A nanobody against chloroplastic NAD(P)H-quinone oxidoreductase subunit I

The starting design was a 125-residue nanobody that sat against chloroplastic NAD(P)H-quinone oxidoreductase subunit I using its three CDR loops and one face of its framework. All structures and binding effects described here were computed by a prediction model, and none was measured in a laboratory.

Target sequence: MPITICWALSAQALKILREPINLALFRRPLGRVYVIPERCKECGFCWSFCPMDVLERSDEFNPNGYRYPKVKSGKENDCVNCKMCSLICPELAIYTVEVS

Starting binder sequence: QVQLQESGGGTVQPGGSLKLSCSAAPESGYTIAVSGWFRQAPGQEREFVAGINHRKDSTYYADSVKGRFTISRDNAMNAVYLQMNSVKAEDTAVYYCAAVFPYYYSYYYYRLQYWGQGTQVTVSS

The two are predicted to dock like this:
Amino acid sequence: MPITICWALSAQALKILREPINLALFRRPLGRVYVIPERCKECGFCWSFCPMDVLERSDEFNPNGYRYPKVKSGKENDCVNCKMCSLICPELAIYTVEVS
Amino acid sequence: QVQLQESGGGTVQPGGSLKLSCSAAPESGYTIAVSGWFRQAPGQEREFVAGINHRKDSTYYADSVKGRFTISRDNAMNAVYLQMNSVKAEDTAVYYCAAVFPYYYSYYYYRLQYWGQGTQVTVSS
């Protein structure tokens, strides 16, 4: 059995009698980014540290004069819900939620 | 299962130096996507210290440590280091290593971020 198939089947072994084997076994987790603009103070950590390069500084300012993060155009489905952006943000201005 | 192990904490005099190490158990076999150091002093919220985005090969530092601390890595050892120079009393905290691994390895629906248990750094005369 190929090593790739063995890896794919290890978690699938618990479900082999109930579900067909398909590419969903290999799908990455998806996340959706939410920003609370008024909390952001533009430290830049979230878009600099994003492992999937999903975030950038927006062209818009919050009421306190800070440019908050946004999702890059074309990367709306690239977030993997790793939650590092919320963890690194000192103001708790950004977080992610798992998308099914 | 990925586990991170910190080492190198201890007591150091103000103005002194200390090097922290963080290594991942080899079971994942994958290169870290991002890693970093966080710290928490008693009664304080956790604070970001330094990080590496391994995909961009770039480093980032909190303003409070910039110029004094250096983060580095050793991909062969699957390890991340924090060189702490010119330490101050305010650097006293428990230091945590954190890492995110590539997303294609999460077919078991486990979390992508992993943390060590923490290592105490105490700056005192």
């Amino acid at each position: 059995m190929p090593i790739t198939i063995c890896w794919a089947l290890s978690a699938q072994a618990l479900k082999i009698l109930r579900e067909p084997i398909n590419l969903a076994l290999f799908r990455r987790p998806l996340g959706r980014v939410y920003v609370i603009p008024e909390r952001c103070k533009e430290c830049g950590f979230c878009w600099s540290f994003c492992p999937m390069d999903v975030l950038e500084r927006s062209d818009e300012f919050n009421p306190n004069g800070y440019r908050y993060p946004k999702v890059k155009s074309g990367k709306e489905n690239d977030c993997v819900n790793c939650k590092m952006c919320s963890l690194i943000c000192p103001e708790l201005a950004i977080y992610t939620v798992e998308v099914s | 299962q990925v586990q991170l192990q910190e080492s190198g904490g201890g007591t150091v005099q103000p103005g002194g130096s200390l090097k922290l190490s963080c290594s991942a158990a080899p079971e994942s076999g994958y290169t870290i996507a991002v890693s970093g150091w966080f710290r928490q002093a008693p009664g304080q919220e956790r604070e970001f210290v330094a990080g590496i985005n391994h995909r961009k090969d770039s480093t980032y530092y909190a303003d409070s440590v910039k110029g004094r601390f250096t983060i580095s890595r050793d991909n062969a050892m699957n390890a991340v280091y924090l060189q702490m120079n010119s330490v101050k009393a305010e650097d006293t905290a428990v230091y945590y290593c954190a890492a995110v691994f590539p997303y294609y390895y999460s077919y078991y629906y486990y979390r992508l971020q992993y943390w060590g248990q923490g290592t105490q750094v105490t700056v005192s005369s």

Numbering is sequential along each chain and follows no antibody scheme. The binder's framework residues Phe38, Phe48 and Trp115 covered a hydrophobic patch formed by target Phe45, Leu87 and Ile88. In CDR1, Val34 lay against target Phe49 and Pro51. In CDR2, Asn53 and Tyr60 hydrogen-bonded to the backbone of target Ser48, and Lys56 formed a salt bridge with target Asp53. In CDR3, Val100, Leu112 and Gln113 gathered around target Val80, Cys82 and Met84, while tyrosines reached target Trp7, Arg28 and Met52. Each step made substitutions in the baseline, meaning the best binder up to that point.

Step 1 was Tyr108Asp+Tyr110Lys, replacing CDR3 tyrosines that had no steady contact with the target. Swapping these in gave a stronger predicted binder, which became the baseline. The pose shifted and Lys110 formed a salt bridge with target Glu98, while Asp108 found no partner. The new charge pair was a plausible cause, though this step did not separate the substitutions.

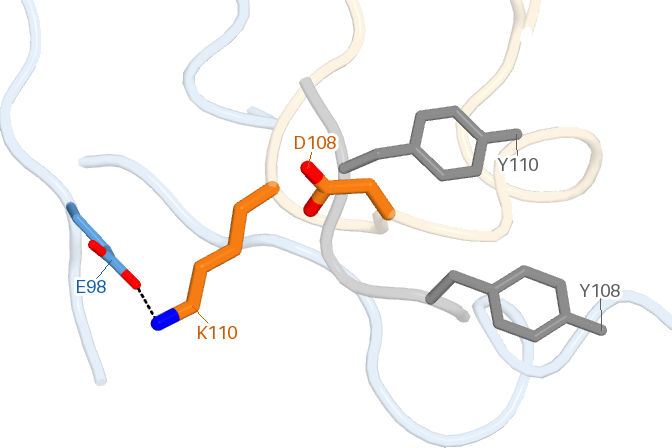
Tyr108Asp+Tyr110Lys with target Glu98, the old binder laid onto the new pose, showing old side chains in gray, new ones in orange and target residues in blue. Dashes in these pictures mark polar contacts in a single prediction; the description keeps to bonds found in a majority of the models.

Step 2 was Val34Asn+Gln113Ala. Val34 had rested on target Phe49 and Pro51, and Gln113 had touched target Met84 and hydrogen-bonded to the backbone of target Cys82. In the model, the pair appeared to impair binding severely and was dropped. The variant could not be placed reliably. A polar group on a hydrophobic surface, the loss of a hydrogen bond, or both may have been responsible.

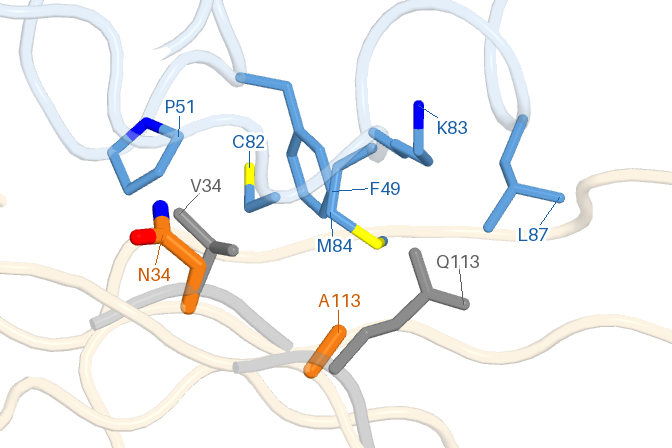
Val34Asn+Gln113Ala laid onto the earlier pose, with target Phe49, Pro51, Cys82 and Met84.

Step 3, Tyr103Thr, removed a CDR3 ring that lay against target Arg28 and Pro29. When it was introduced, predicted binding held about steady, and the baseline stayed. Thr103 only grazed target Ala24, but binder Tyr109 settled against target Arg28, perhaps compensating.

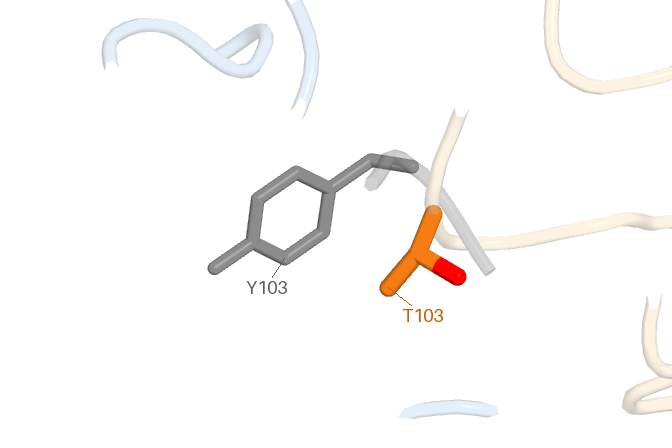
Tyr103Thr, with the old binder laid onto the new pose.

Step 4 was Gly51Glu+Tyr104Asn. Gly51 in CDR2 had brushed target Phe49, and Tyr104 in CDR3 had lightly touched target Gln12 and Leu25. Introducing the pair sharply lowered predicted affinity, and it was discarded. No dependable pose emerged. Glutamate may have been too large and polar for the space beside target Phe49, but neither substitution was tested alone.

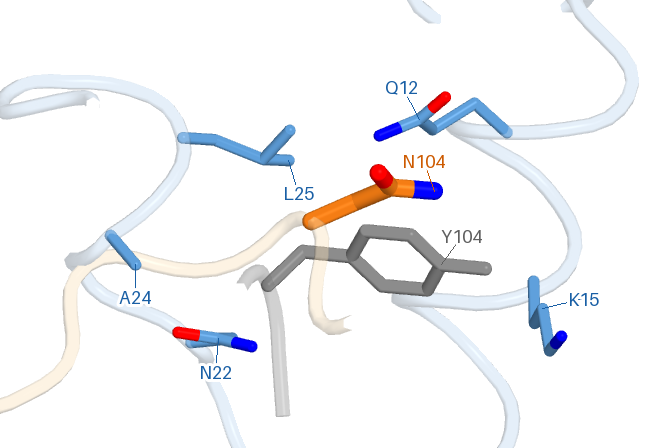
Tyr104Asn laid onto the earlier pose, with target Gln12, Lys15, Asn22, Ala24 and Leu25.

Step 5 was Glu27Ile+Tyr60Gln. Glu27 in CDR1 had no lasting contact, and Tyr60 leaned on target Ser48. Following these substitutions, the target was predicted to be bound better, and both were carried forward. Ile27 remained unengaged, whereas Gln60 fitted against target Phe45, Ser48 and Phe49. Binder Asn53 and Ser58 gained hydrogen bonds to the backbone of target Phe49 and Ser48, respectively, and binder Tyr109 traded target Ala24 for Arg28. The slimmer glutamine may have let CDR2 sit closer, although a contribution from Ile27 could not be excluded.

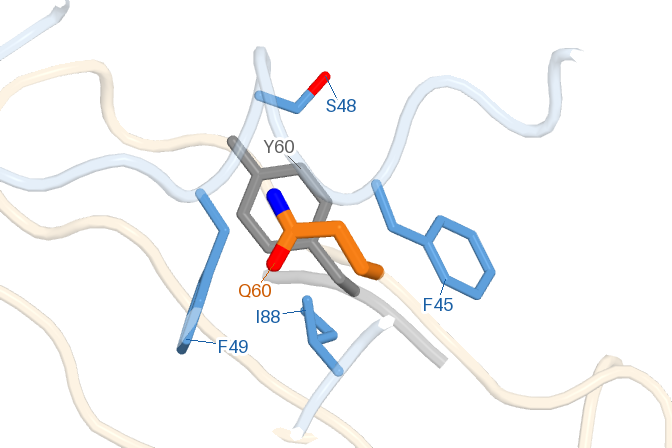
Tyr60Gln with target Phe45, Ser48, Phe49 and Ile88.

Step 6 was Gly29Asn+Asn53Val. Gly29 in CDR1 had no stable partner, while Asn53 hydrogen-bonded to the backbone of target Ser48, Phe49 and Cys50. The swap left a much weaker predicted binder and was not kept. Asn29 made no steady contact, and Val53 merely rested on target Phe49. The pose moved, and binder Lys56 and Ser58 also lost their bonds to the target backbone. Valine's side chain cannot hydrogen-bond, which probably helped unravel this network.

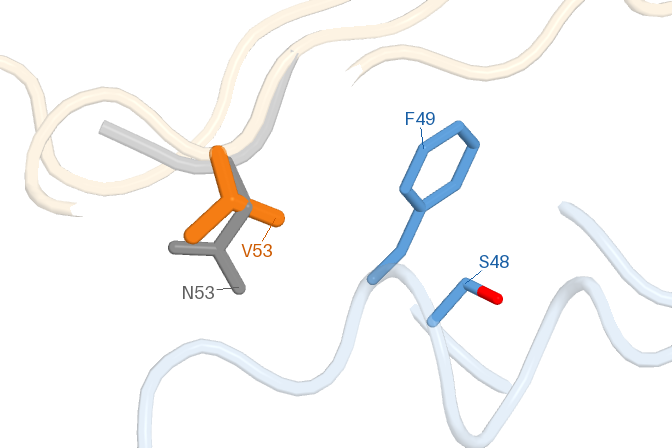
Asn53Val with target Ser48 and Phe49, the old binder laid onto the new pose.

Step 7, Tyr104Gln+Tyr107Val, replaced CDR3 rings that skimmed target Leu25 and Ala24, respectively. It appeared to have essentially no effect on computed binding, so the baseline stood. Neither new residue held a contact, suggesting that those glancing touches had contributed little.

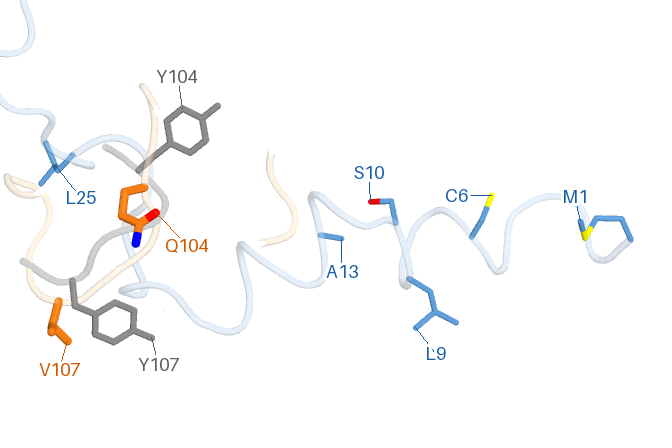
Tyr104Gln+Tyr107Val with target Met1, Cys6, Leu9, Ser10, Ala13 and Leu25.

Step 8, Ser58Arg, changed the CDR2 serine bonded to the backbone of target Ser48. When it was introduced, predicted binding declined, and serine was retained. Arg58 only grazed target Ser48 and Phe49, the pose shifted, and binder Asn53 lost its bonds to the backbone of target Phe49 and Cys50. The long side chain probably did not fit where the loop approached the target closely.

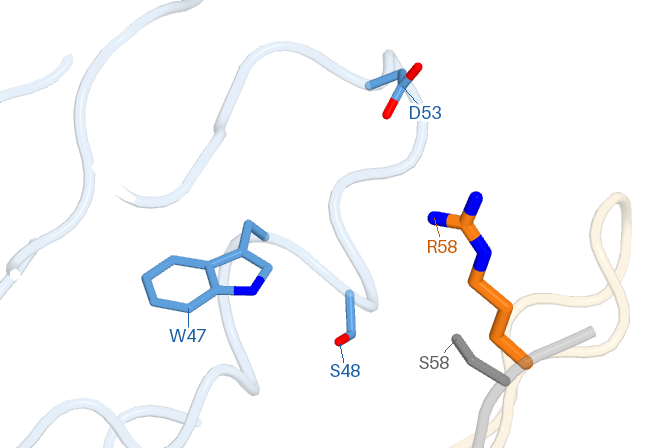
Ser58Arg with target Trp47, Ser48 and Asp53.

Step 9 was Ile52Val+Ser106Gln. Ile52 in CDR2 had marginal contact with target Phe49, as Ser106 in CDR3 did with target Ala24. Introducing the pair kept predicted affinity about level, and it was not adopted. Val52 still brushed target Phe49, and Gln106 brushed target Asn22 and Ala24. Binder Asn53 and Ser58 lost their bonds to the backbone of target Phe49 and Ser48, respectively, so those particular bonds seemed dispensable here.

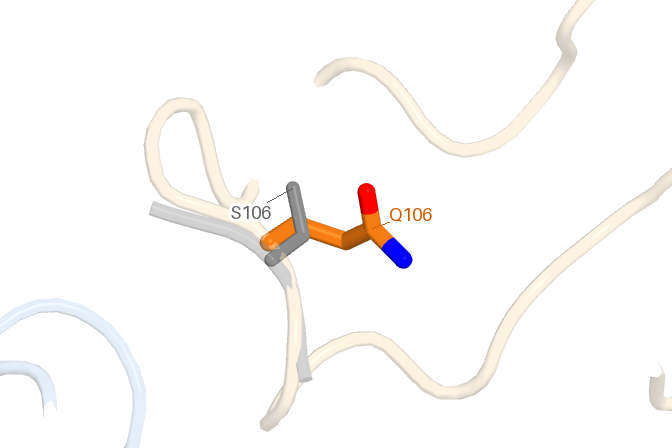
Ser106Gln in close-up.

Step 10, Ser106Phe, replaced the same serine beside target Ala24. Following this substitution, the target was expected to be bound better, and the variant became the baseline. Phe106 had no steady target contact. Elsewhere, binder Trp115 regained its contact with target Leu87, and binder Tyr109 lost a hydrogen bond to target Arg27. The contacts did not clearly explain the gain, which may have been indirect.

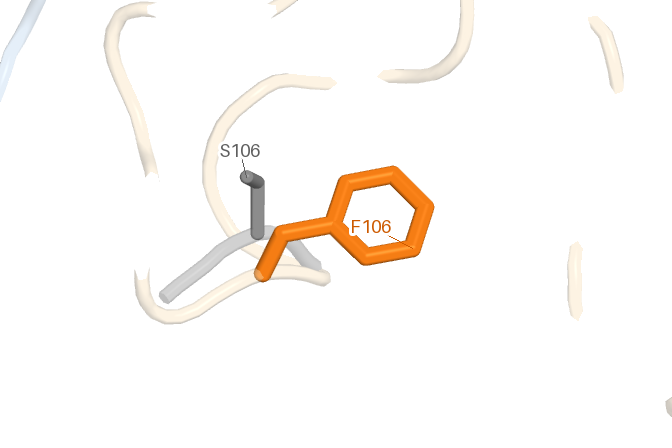
Ser106Phe in close-up.

Step 11 was Val34Tyr+Tyr109Glu. Val34 sat on target Phe49 and Pro51, and Tyr109 in CDR3 lay along target Arg27, Arg28 and Pro29. Swapping in the pair gave a far weaker predicted binder, which was set aside. Tyr34 kept valine's partners and added target Met84, but Glu109 held no contact. In the shifted pose, binder Lys110 no longer packed against target Glu98. Either added bulk at 34 or the missing ring at 109 could have displaced the binder.

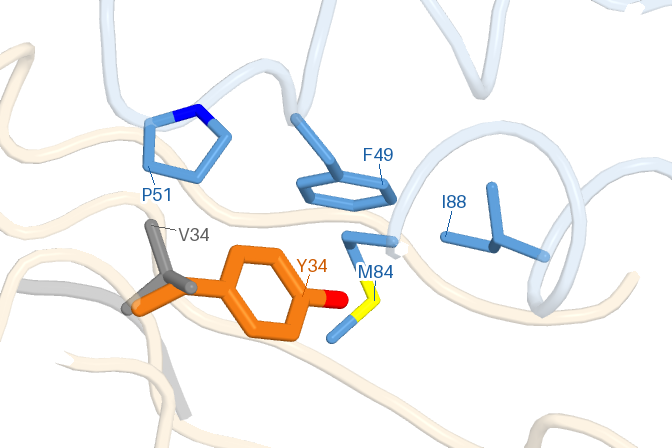
Val34Tyr with target Phe49, Pro51, Met84 and Ile88, the old binder laid onto the new pose.

Step 12, Val34Tyr+Ser35Asn, changed that valine along with its CDR1 neighbour, which lightly touched target Phe49. The pair appeared to impair modelled binding greatly and was dropped. The binder had no reliable placement, leaving crowding by the larger side chains as only a guess.

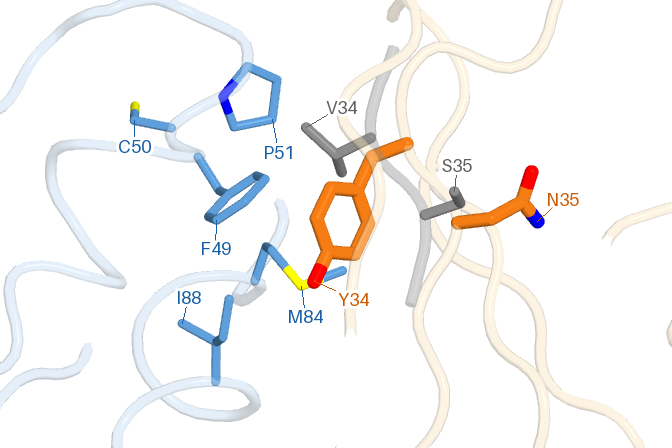
Val34Tyr+Ser35Asn with target Phe49, Cys50, Pro51, Met84 and Ile88.

Step 13 was Val34Tyr alone, again at the contact with target Phe49 and Pro51. When it was introduced, predicted binding fell steeply, and valine stayed. Again no convincing pose was found. Tyrosine here was enough to do the damage, probably because the site had room only for a small side chain.

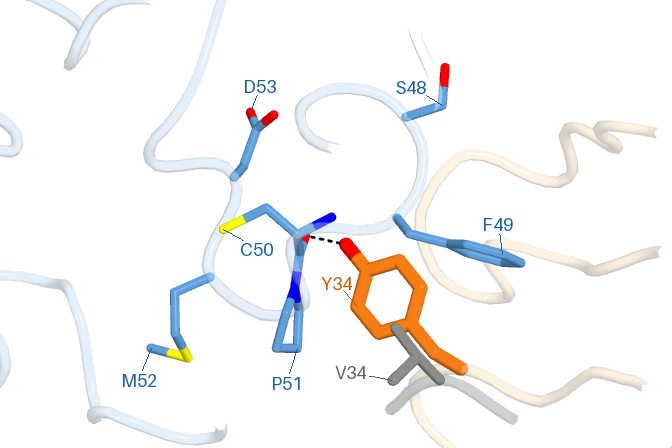
Val34Tyr with target Ser48 through Asp53.

Step 14 was Ser35Asn+Tyr109Glu, altering the serine that grazed target Phe49 and the ring on target Arg27 to Pro29. Introducing them greatly lowered predicted affinity, and neither was kept. Neither new residue made steady contact, the pose changed, and binder Tyr103 and Lys110 lost their packing against target Pro29 and Glu98, respectively. Although glutamate might seem a match for arginines, this surface may have favored a broad ring over an opposite charge.

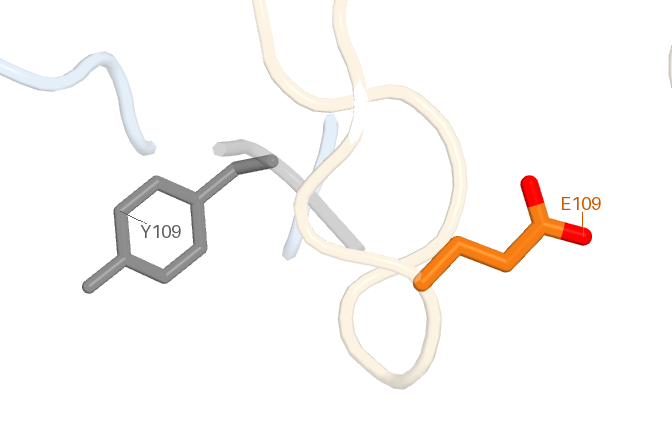
Tyr109Glu, with the old binder laid onto the new pose.

Step 15 was Thr31His+Tyr109Glu. Thr31 in CDR1 had no regular partner, while Tyr109 covered target Arg27 to Pro29. Following the change, the target was predicted to be bound far worse, so the baseline remained. His31 met target Pro20, Ile21 and Leu23 in a shifted pose, Glu109 was again unengaged, and binder Lys56 came near the like-charged target Lys72. Every variant carrying Tyr109Glu had fared badly, which implicated it without isolating it.

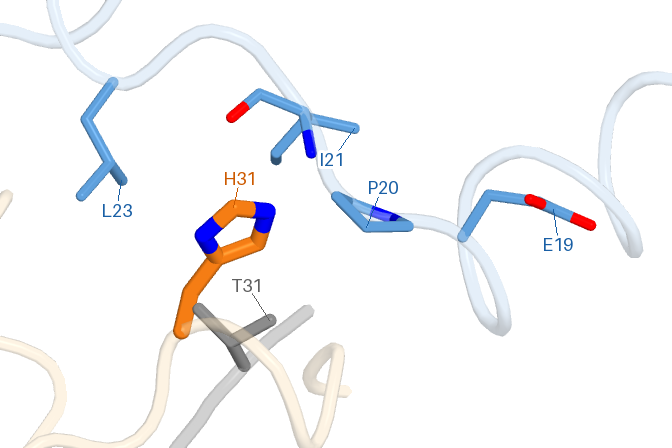
Thr31His with target Glu19, Pro20, Ile21 and Leu23, the old binder laid onto the new pose.

Step 16 was Gln60Ala+Lys110His. Gln60 had touched target Phe45, Ser48 and Phe49, hydrogen-bonding to the serine, and Lys110 had paired with target Glu98. The swap left a much weaker binder in the prediction and was rejected. Ala60 kept the phenylalanine contacts but lost target Ser48, and His110 offered target Glu98 a hydrogen bond in place of the salt bridge. Either loss could have mattered, since alanine has no polar side chain and histidine is mostly uncharged at neutral pH.

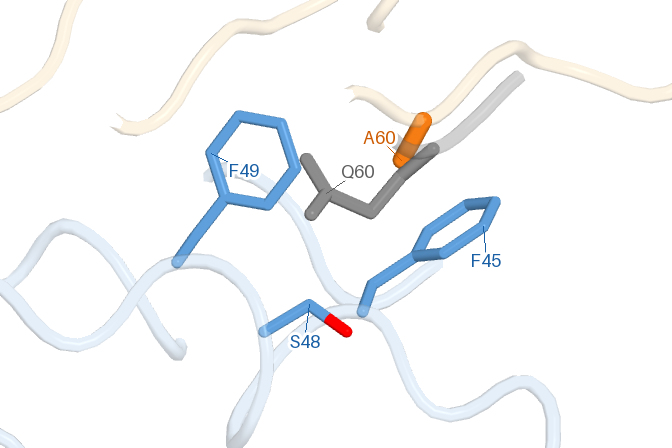
Gln60Ala with target Phe45, Ser48 and Phe49.

Step 17, Arg55Met, replaced a CDR2 arginine with no persistent target contact. It appeared to impair predicted binding and was not retained. Met55 brushed target Pro51, and binder Asn53 lost its bond to the backbone of target Phe49. That bond had vanished without evident cost in step 9, so the contacts left this decline unexplained.

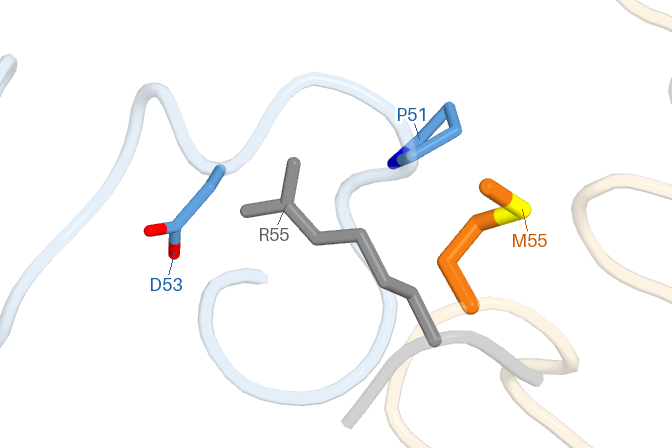
Arg55Met with target Pro51 and Asp53.

Step 18, Lys110Tyr, put the original tyrosine in place of the lysine paired with target Glu98. When it was introduced, predicted binding dropped sharply, and lysine stayed. Tyr110 scarcely reached target Glu98, the pose shifted, and binder Tyr109 and Trp115 lost their packing against target Arg28 and Leu87, respectively. This reversal isolated the value of Lys110, whose salt bridge probably helped orient the whole binder.

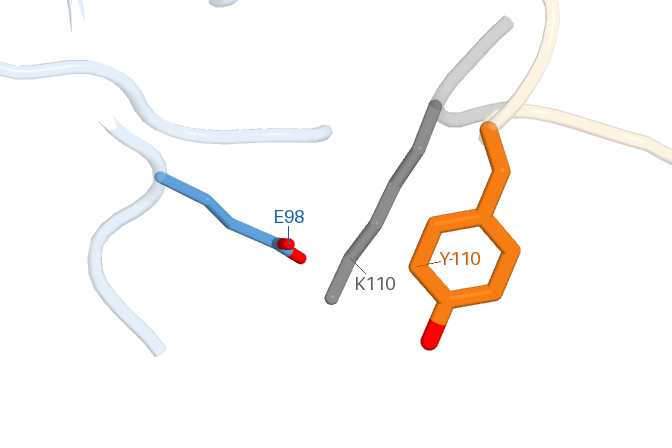
Lys110Tyr with target Glu98, the old binder laid onto the new pose.

The best design overall came from step 10 and carried Glu27Ile+Tyr60Gln+Ser106Phe+Tyr108Asp+Tyr110Lys. It was predicted to bind far better than the starting design, with moderate confidence in its modelled interface.

Final binder sequence: QVQLQESGGGTVQPGGSLKLSCSAAPISGYTIAVSGWFRQAPGQEREFVAGINHRKDSTQYADSVKGRFTISRDNAMNAVYLQMNSVKAEDTAVYYCAAVFPYYYFYDYKRLQYWGQGTQVTVSS

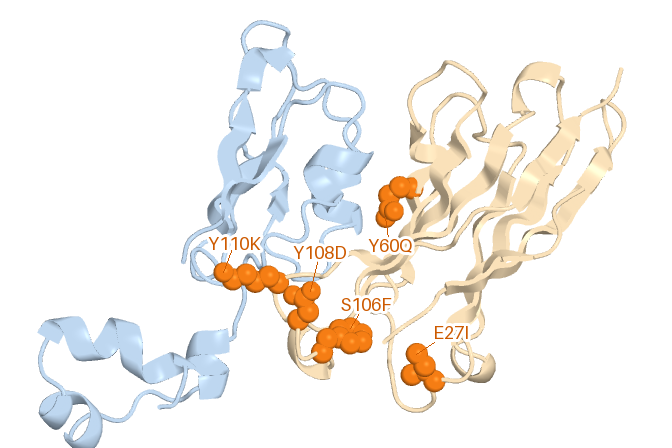
The whole final complex, with the target pale blue, the binder pale orange and the side chains that differ from the start as orange spheres.

The predictions favored a hydrophobic core flanked by polar anchors. In the core, a small nonpolar side chain at binder position 34 suited target Phe49 and Pro51. Binder Phe38, Phe48, Val100, Leu112 and Trp115 covered the surface around target Phe45, Cys82, Met84, Leu87 and Ile88, although they were never varied, and binder Gln113 bonded to the backbone of target Cys82. In CDR2, the preferred side chains were modestly sized hydrogen-bonding ones, Asn53, Ser58 and Gln60, along target Ser48 to Cys50, with binder Lys56 facing target Asp53. In CDR3, the predictions favored a positively charged lysine at 110 opposite target Glu98 and, less certainly, an aromatic ring at 109 against target Arg27 to Pro29. Binder Phe106 and Arg55 were also preferred, for reasons the contacts did not reveal.

The substitutions tried at binder positions 52, 103, 104 and 107 made little predicted difference. The clearest things to avoid were bulk at 34 or 58 and loss of the charge at 110. On the weaker evidence of paired substitutions, the predictions also disfavored glutamate at 51 or 109 and removal of the hydrogen-bonding side chains at 53, 60 or 113.